Side-chain recognition between a minibinder and a DUF2867 protein

The starting design is an 80-residue minibinder that pairs a short strand with a strand of its target, a DUF2867 domain-containing protein from Aggregatilinea (possibly a single domain of it). The following loop sets binder V10 against target I29, Y161 and M164. Two binder helices cover a largely hydrophobic surface formed by target residues 49–64 and 151–161.

Target: MDHGIEYARQFPALAAYMDDADHIDIKHIDARLDLRAFVAATMTYEPGWMVALYRIRERLVRVLGIPSDGVPIGQGQTRPEDLVFAPGGKVSFFNTLAAEEDRFWLGAVDDTHLSAGAAIVAEPLGEGVNRFYTITVVHYHNQRGRVYFNIIRPFHHLVVYTSMRSAIRRSHAAA

Starting design: MREYEDDFDVDDPEGFLEEFEREMEEAAEVMKNLIKKSKNPKKRKEVADVYDDILFLYYGRSEELEEEMEEDRERERERE

All structures and binding outcomes here come from computation, not experiment. Each variant is built on and compared with the parent, the best design so far.

1. R2W and D11K replace binder loop residues that form salt bridges with target D20 and R165, respectively. Following these mutations, predicted binding is essentially unaltered, and the parent stays. W2 packs on target D22 and K11 on target I29, so the new packing may offset the lost bridges, or the bridges may matter little.

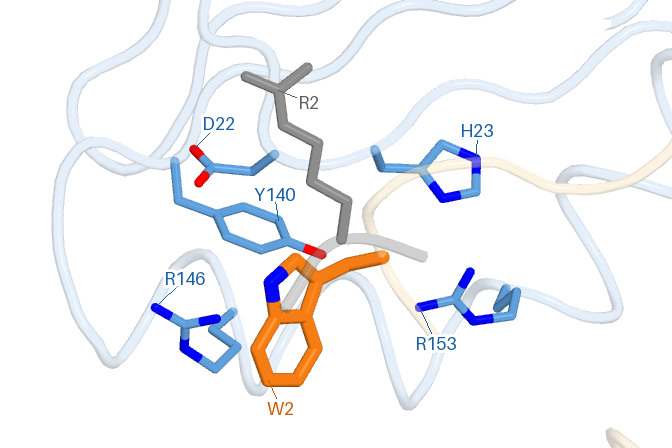
R2W near target D22 and H23, with the old binder laid onto the new pose, the old side chain gray, the new one orange and target residues blue. Only one of the repeated predictions is pictured each time, with dashes for its possible hydrogen bonds; a bond that most other predictions lack is treated as absent in the text.

2. E5D shortens a strand residue that pairs with target R153 and hydrogen-bonds to target H157; F16T removes a first-helix ring lying on target H157, L158 and Y161. Predicted binding deteriorates versus the parent. D5 no longer reaches target R153, and T16 keeps only target Y161. Lost reach and lost hydrophobic cover are both plausible causes.

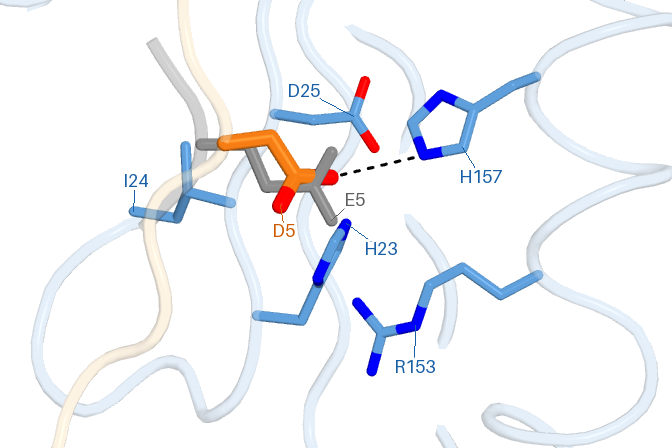
E5D with target H23, D25, R153 and H157.

3. E3S removes another strand salt bridge to target R153, while D49N alters a second-helix residue that only grazes target R59. With these mutations, the binder is predicted to bind more strongly and becomes the parent. S3 preserves the backbone pairing and adds a hydrogen bond and packing with target H23, while N49 remains marginal. A small hydroxyl may suit a site beside acidic target D22, though serine is not tested alone.

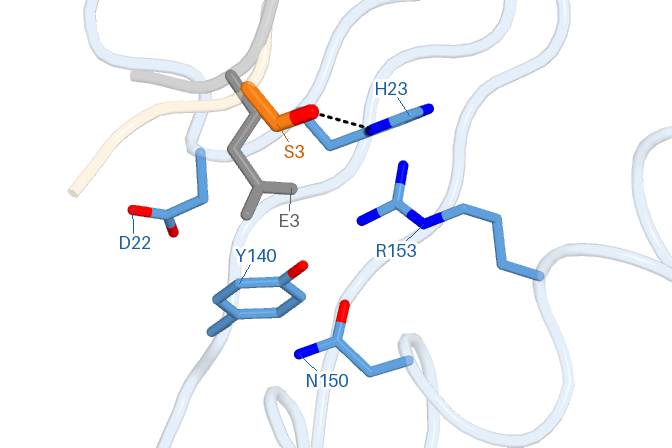
E3S with target D22, H23 and R153.

4. N49P changes that marginal helix residue again, and D53N neutralizes the binder's partner for target R59. The predicted direction of binding is downward. N53 still packs on target I56 but loses the salt bridge. Proline, which cannot donate a backbone hydrogen bond, may also strain the helix.

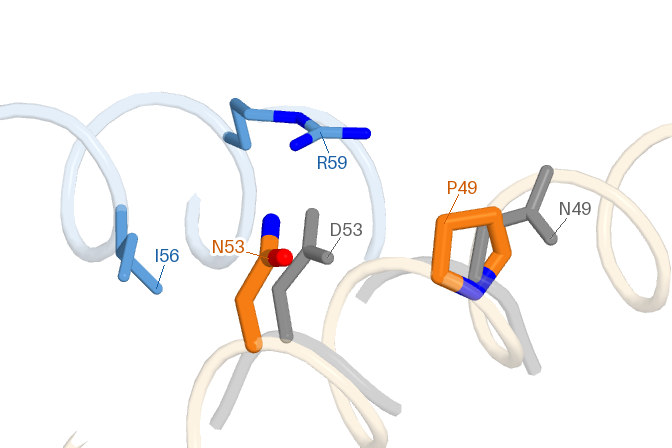
D53N and N49P with target I56 and R59.

5. D7S changes a loop residue that touches target I26 and H28 and lies near the like charge of target D2; V50I enlarges a helix residue on target R59, L60 and V63. This variant should bind less avidly than the parent. S7 escapes the repulsion but stops packing on target H28, and I50 loses target L60. Poorer fit apparently outweighs any electrostatic relief.

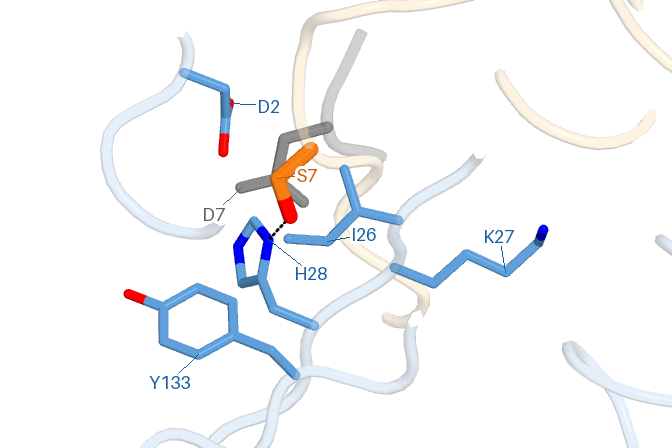
D7S with target D2, I26 and H28.

6. E23R reverses a first-helix charge against target R153 and P154, and R61W replaces a second-helix residue lying on target W49 and L158. Following these mutations, modelled binding is about the same, and the parent stays. R23 trades target R153 for H157, while W61 keeps the old contacts and adds target T162. Both sites may be tolerant, or the effects may cancel.

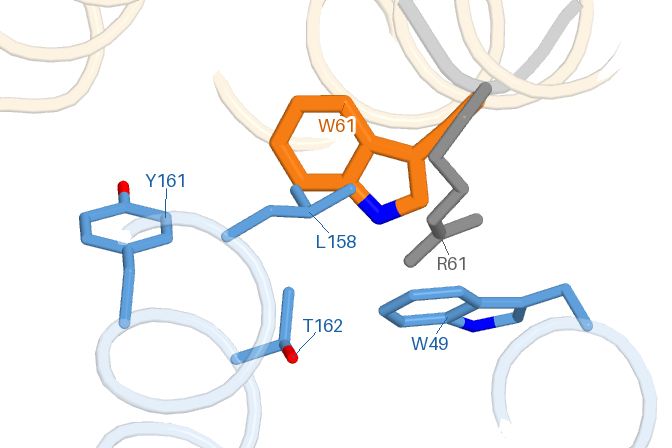
R61W with target W49, L158 and T162.

7. E5F removes the strand glutamate's polar links to target R153 and H157, and P13F replaces a proline that skims target Y161 and R165. Predicted binding holds steady, and the parent is retained. F5 packs on target K27 and H157, F13 packs on target Y161, and binder E23 takes up a salt bridge with target R153. These gains plausibly compensate for the glutamate.

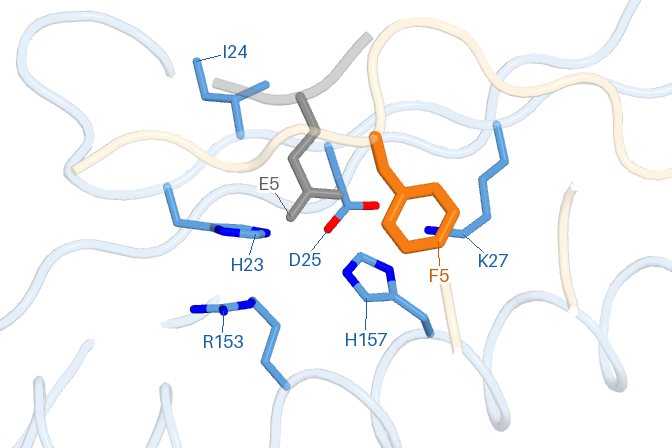
E5F with target K27, R153 and H157.

8. E5A trims the same glutamate to a methyl group, and V30A trims a first-helix contact with target I151. The binder is now predicted to bind much more weakly. A5 retains only its backbone pairing with target I24, and A30 scarcely reaches target I151. Unlike phenylalanine, alanine offers nothing in exchange at position 5, although either truncation could drive the loss.

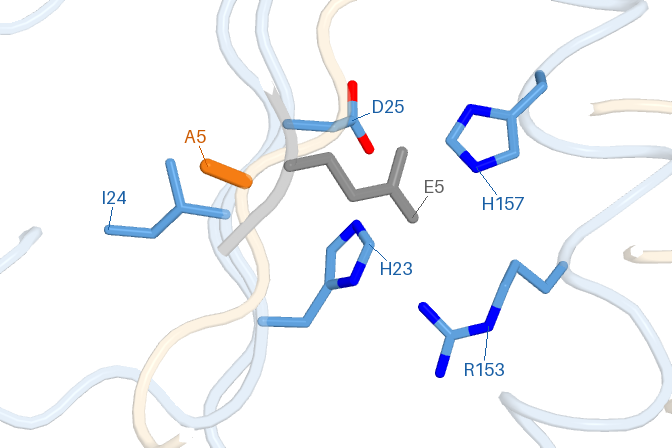
E5A with target I24, R153 and H157.

9. R2K alters a binder contact with target D20 and the backbone of target A21; R61F places a ring where arginine lies on target W49 and L158. Computed binding moves in neither direction, so the parent stays. K2 keeps the salt bridge, and F61 adds target F155 to the old contacts. As with tryptophan, extra aromatic packing at position 61 brings no evident benefit.

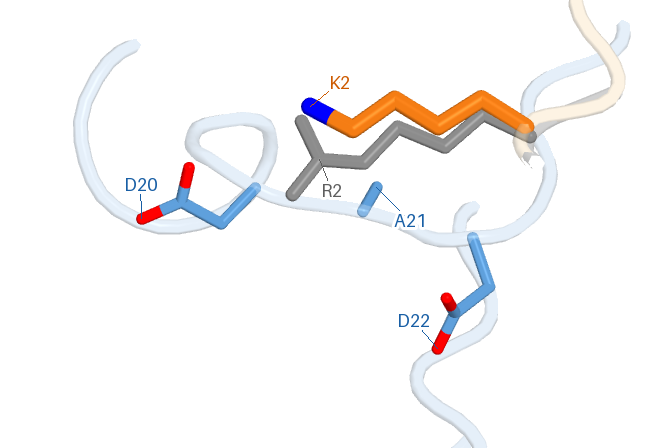
R2K with target D20, A21 and D22.

10. Y4L replaces a strand tyrosine that packs on target I24 and hydrogen-bonds to the backbone of target A21; F16S removes the ring on target H157, L158 and Y161. This variant should bind far less avidly than the parent. L4 packs on target I5 and I24 without the hydrogen bond, and S16 touches only target Y161. The echo of F16T suggests that position 16 needs hydrophobic bulk, though both tests include a second mutation.

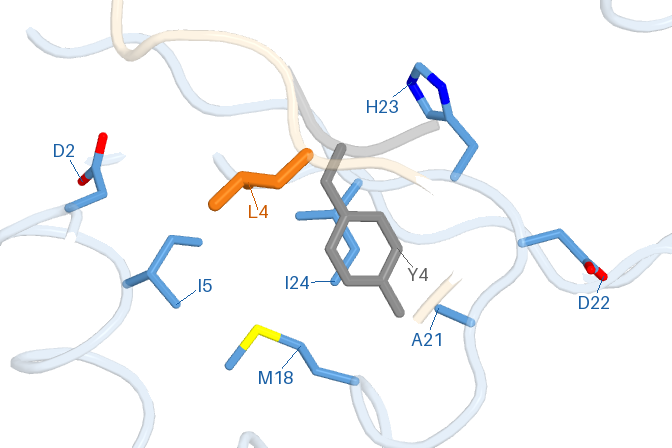
Y4L with target I5, A21 and I24.

11. R2F removes the salt bridge to target D20, and K43E replaces a second-helix lysine that packs on target V63 and hydrogen-bonds to its backbone. Following these mutations, predicted binding is reduced. F2 lies on target A21, D22 and I24, while E43 makes almost no contact. Since tryptophan was tolerated at position 2, K43E is the likelier cause: glutamate cannot donate to a backbone carbonyl.

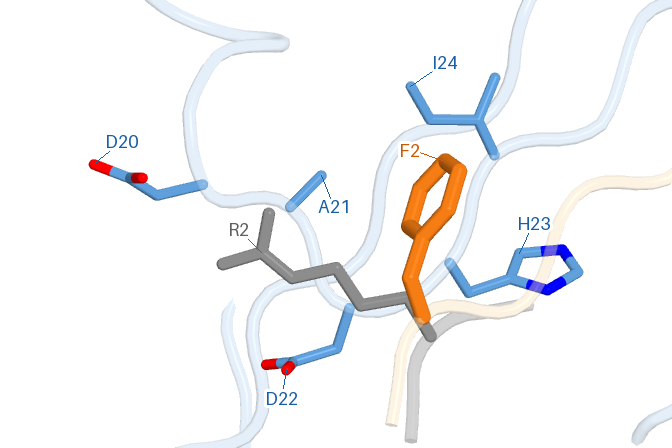
R2F with target D20, A21, D22 and I24.

12. D11Q removes a loop salt bridge to target R165, and L65Y enlarges a second-helix residue resting on target L158 and Y161. Predicted binding falls below the parent's. Q11 packs on target I29, Y65 finds no lasting contact, and binder D72 also loses its bridge to target R165. The tolerated D11K made the same trade at position 11, which casts suspicion on the tyrosine.

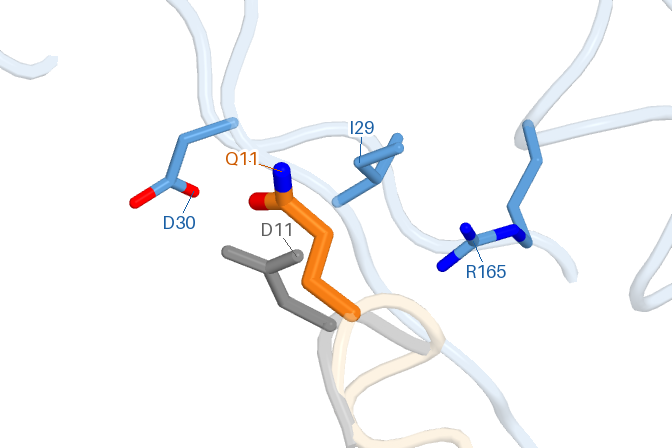
D11Q with target I29 and R165.

13. E19L changes a first-helix residue with no consistent target contact, and V30I extends the valine on target I151. The binder is predicted to bind more strongly and becomes the parent. L19 packs on target H157, and I30 reaches target N150 as well as I151. Added hydrophobic cover probably helps, consistent with the decline when V30A was present.

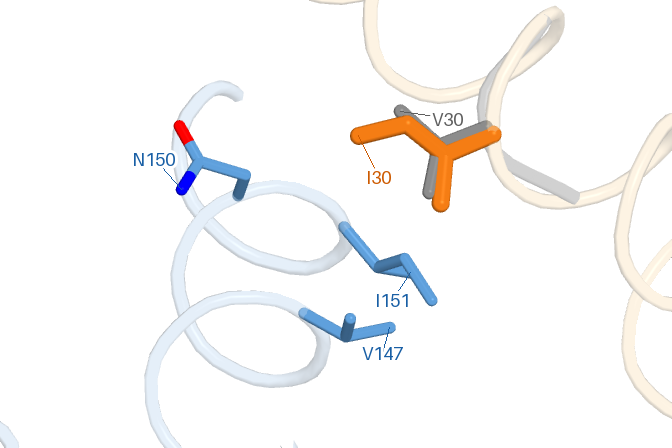
V30I with target V147, N150 and I151.

14. E23Q neutralizes a residue now bridged to target R153, and R61Q neutralizes the arginine on target W49 and L158. The predicted trend is flat, and the parent stays. Q23 hydrogen-bonds to target H157, and Q61 keeps the same packing partners. Neither position appears to need its charge.

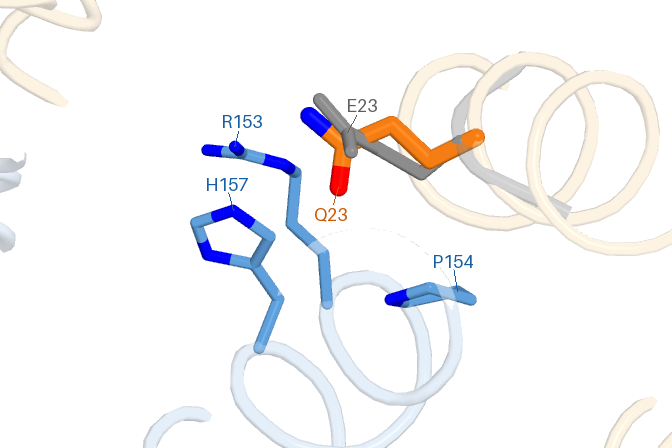
E23Q with target R153, P154 and H157.

15. R2K replaces an arginine now touching target A21 and D22, and M24F replaces a first-helix methionine on target P154 and F155. This variant should bind more avidly than the parent, and it is carried forward. K2 makes only glancing contact, and F24 keeps methionine's partners, so the contacts alone do not explain the gain. R2K appeared earlier in a neutral variant, hinting that the rigid ring fits the proline and phenylalanine surface better.

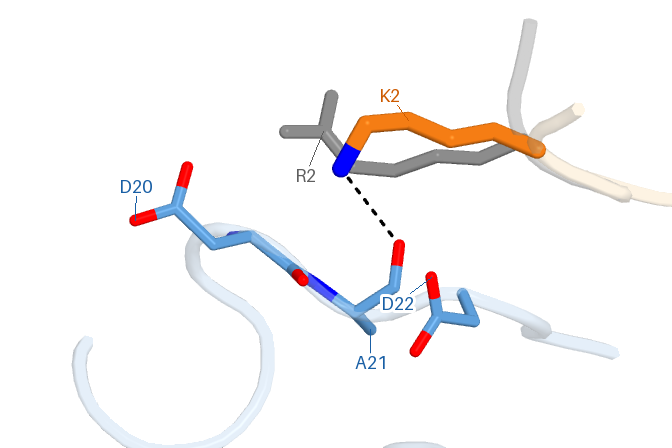
R2K beside target D20, A21 and D22.

16. F20K puts a charge in place of a first-helix ring on target P154, F155 and L158; V50Y enlarges the valine on target R59, L60 and V63. Following these mutations, predicted binding is greatly reduced, and the parent stays. K20 holds no stable contact, whereas Y50 adds target I56. Uncovering the hydrophobic patch is the likely cost, though tyrosine may also crowd its site.

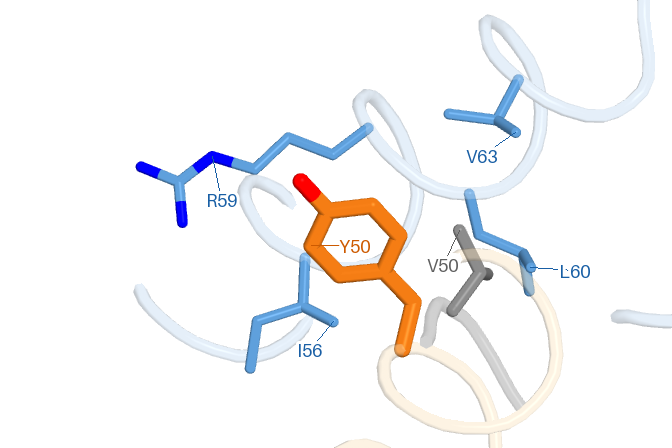
V50Y with target I56, R59, L60 and V63.

The best design is variant 15, which carries R2K, E3S, E19L, M24F, V30I and D49N. Its interface is modelled with confidence, and its predicted binding is far better than that of the starting design.

Final design: MKSYEDDFDVDDPEGFLELFEREFEEAAEIMKNLIKKSKNPKKRKEVANVYDDILFLYYGRSEELEEEMEEDRERERERE

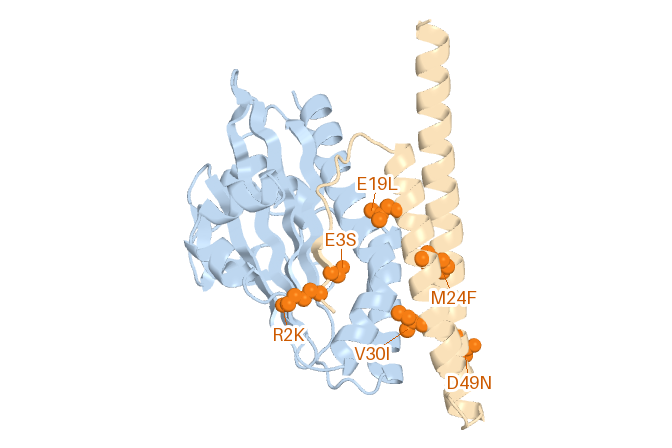
The whole final complex, with the target pale blue, the binder pale orange and side chains that differ from the start as orange spheres.

The predictions favor a binder that pairs its backbone with target residues 22–28 and covers the neighboring helices with hydrophobic side chains. Because every variant combines mutations, the individual preferences are inferences. Along the binder's strand, they favor serine at 3, tyrosine at 4 and a residue at 5 with enough reach for polar bonds or ring packing. Binder V10, never varied, anchors the loop. The first helix does best with phenylalanines at 16, 20 and 24 over target P154, F155, L158 and Y161, and isoleucine at 30 against target I151. Leucine at 19 accompanies a gain, although its contact does not persist.

On the second helix, the predictions favor keeping K43 and V50 against target V63, D53 against target R59, and L65 against target L158 and Y161. Binder positions 2, 11, 23 and 61 appear more permissive. The changes to avoid are small or charged replacements for the rings at 16 and 20, shorter side chains at 5 and 30, added bulk at 50 or 65, and proline within the second helix.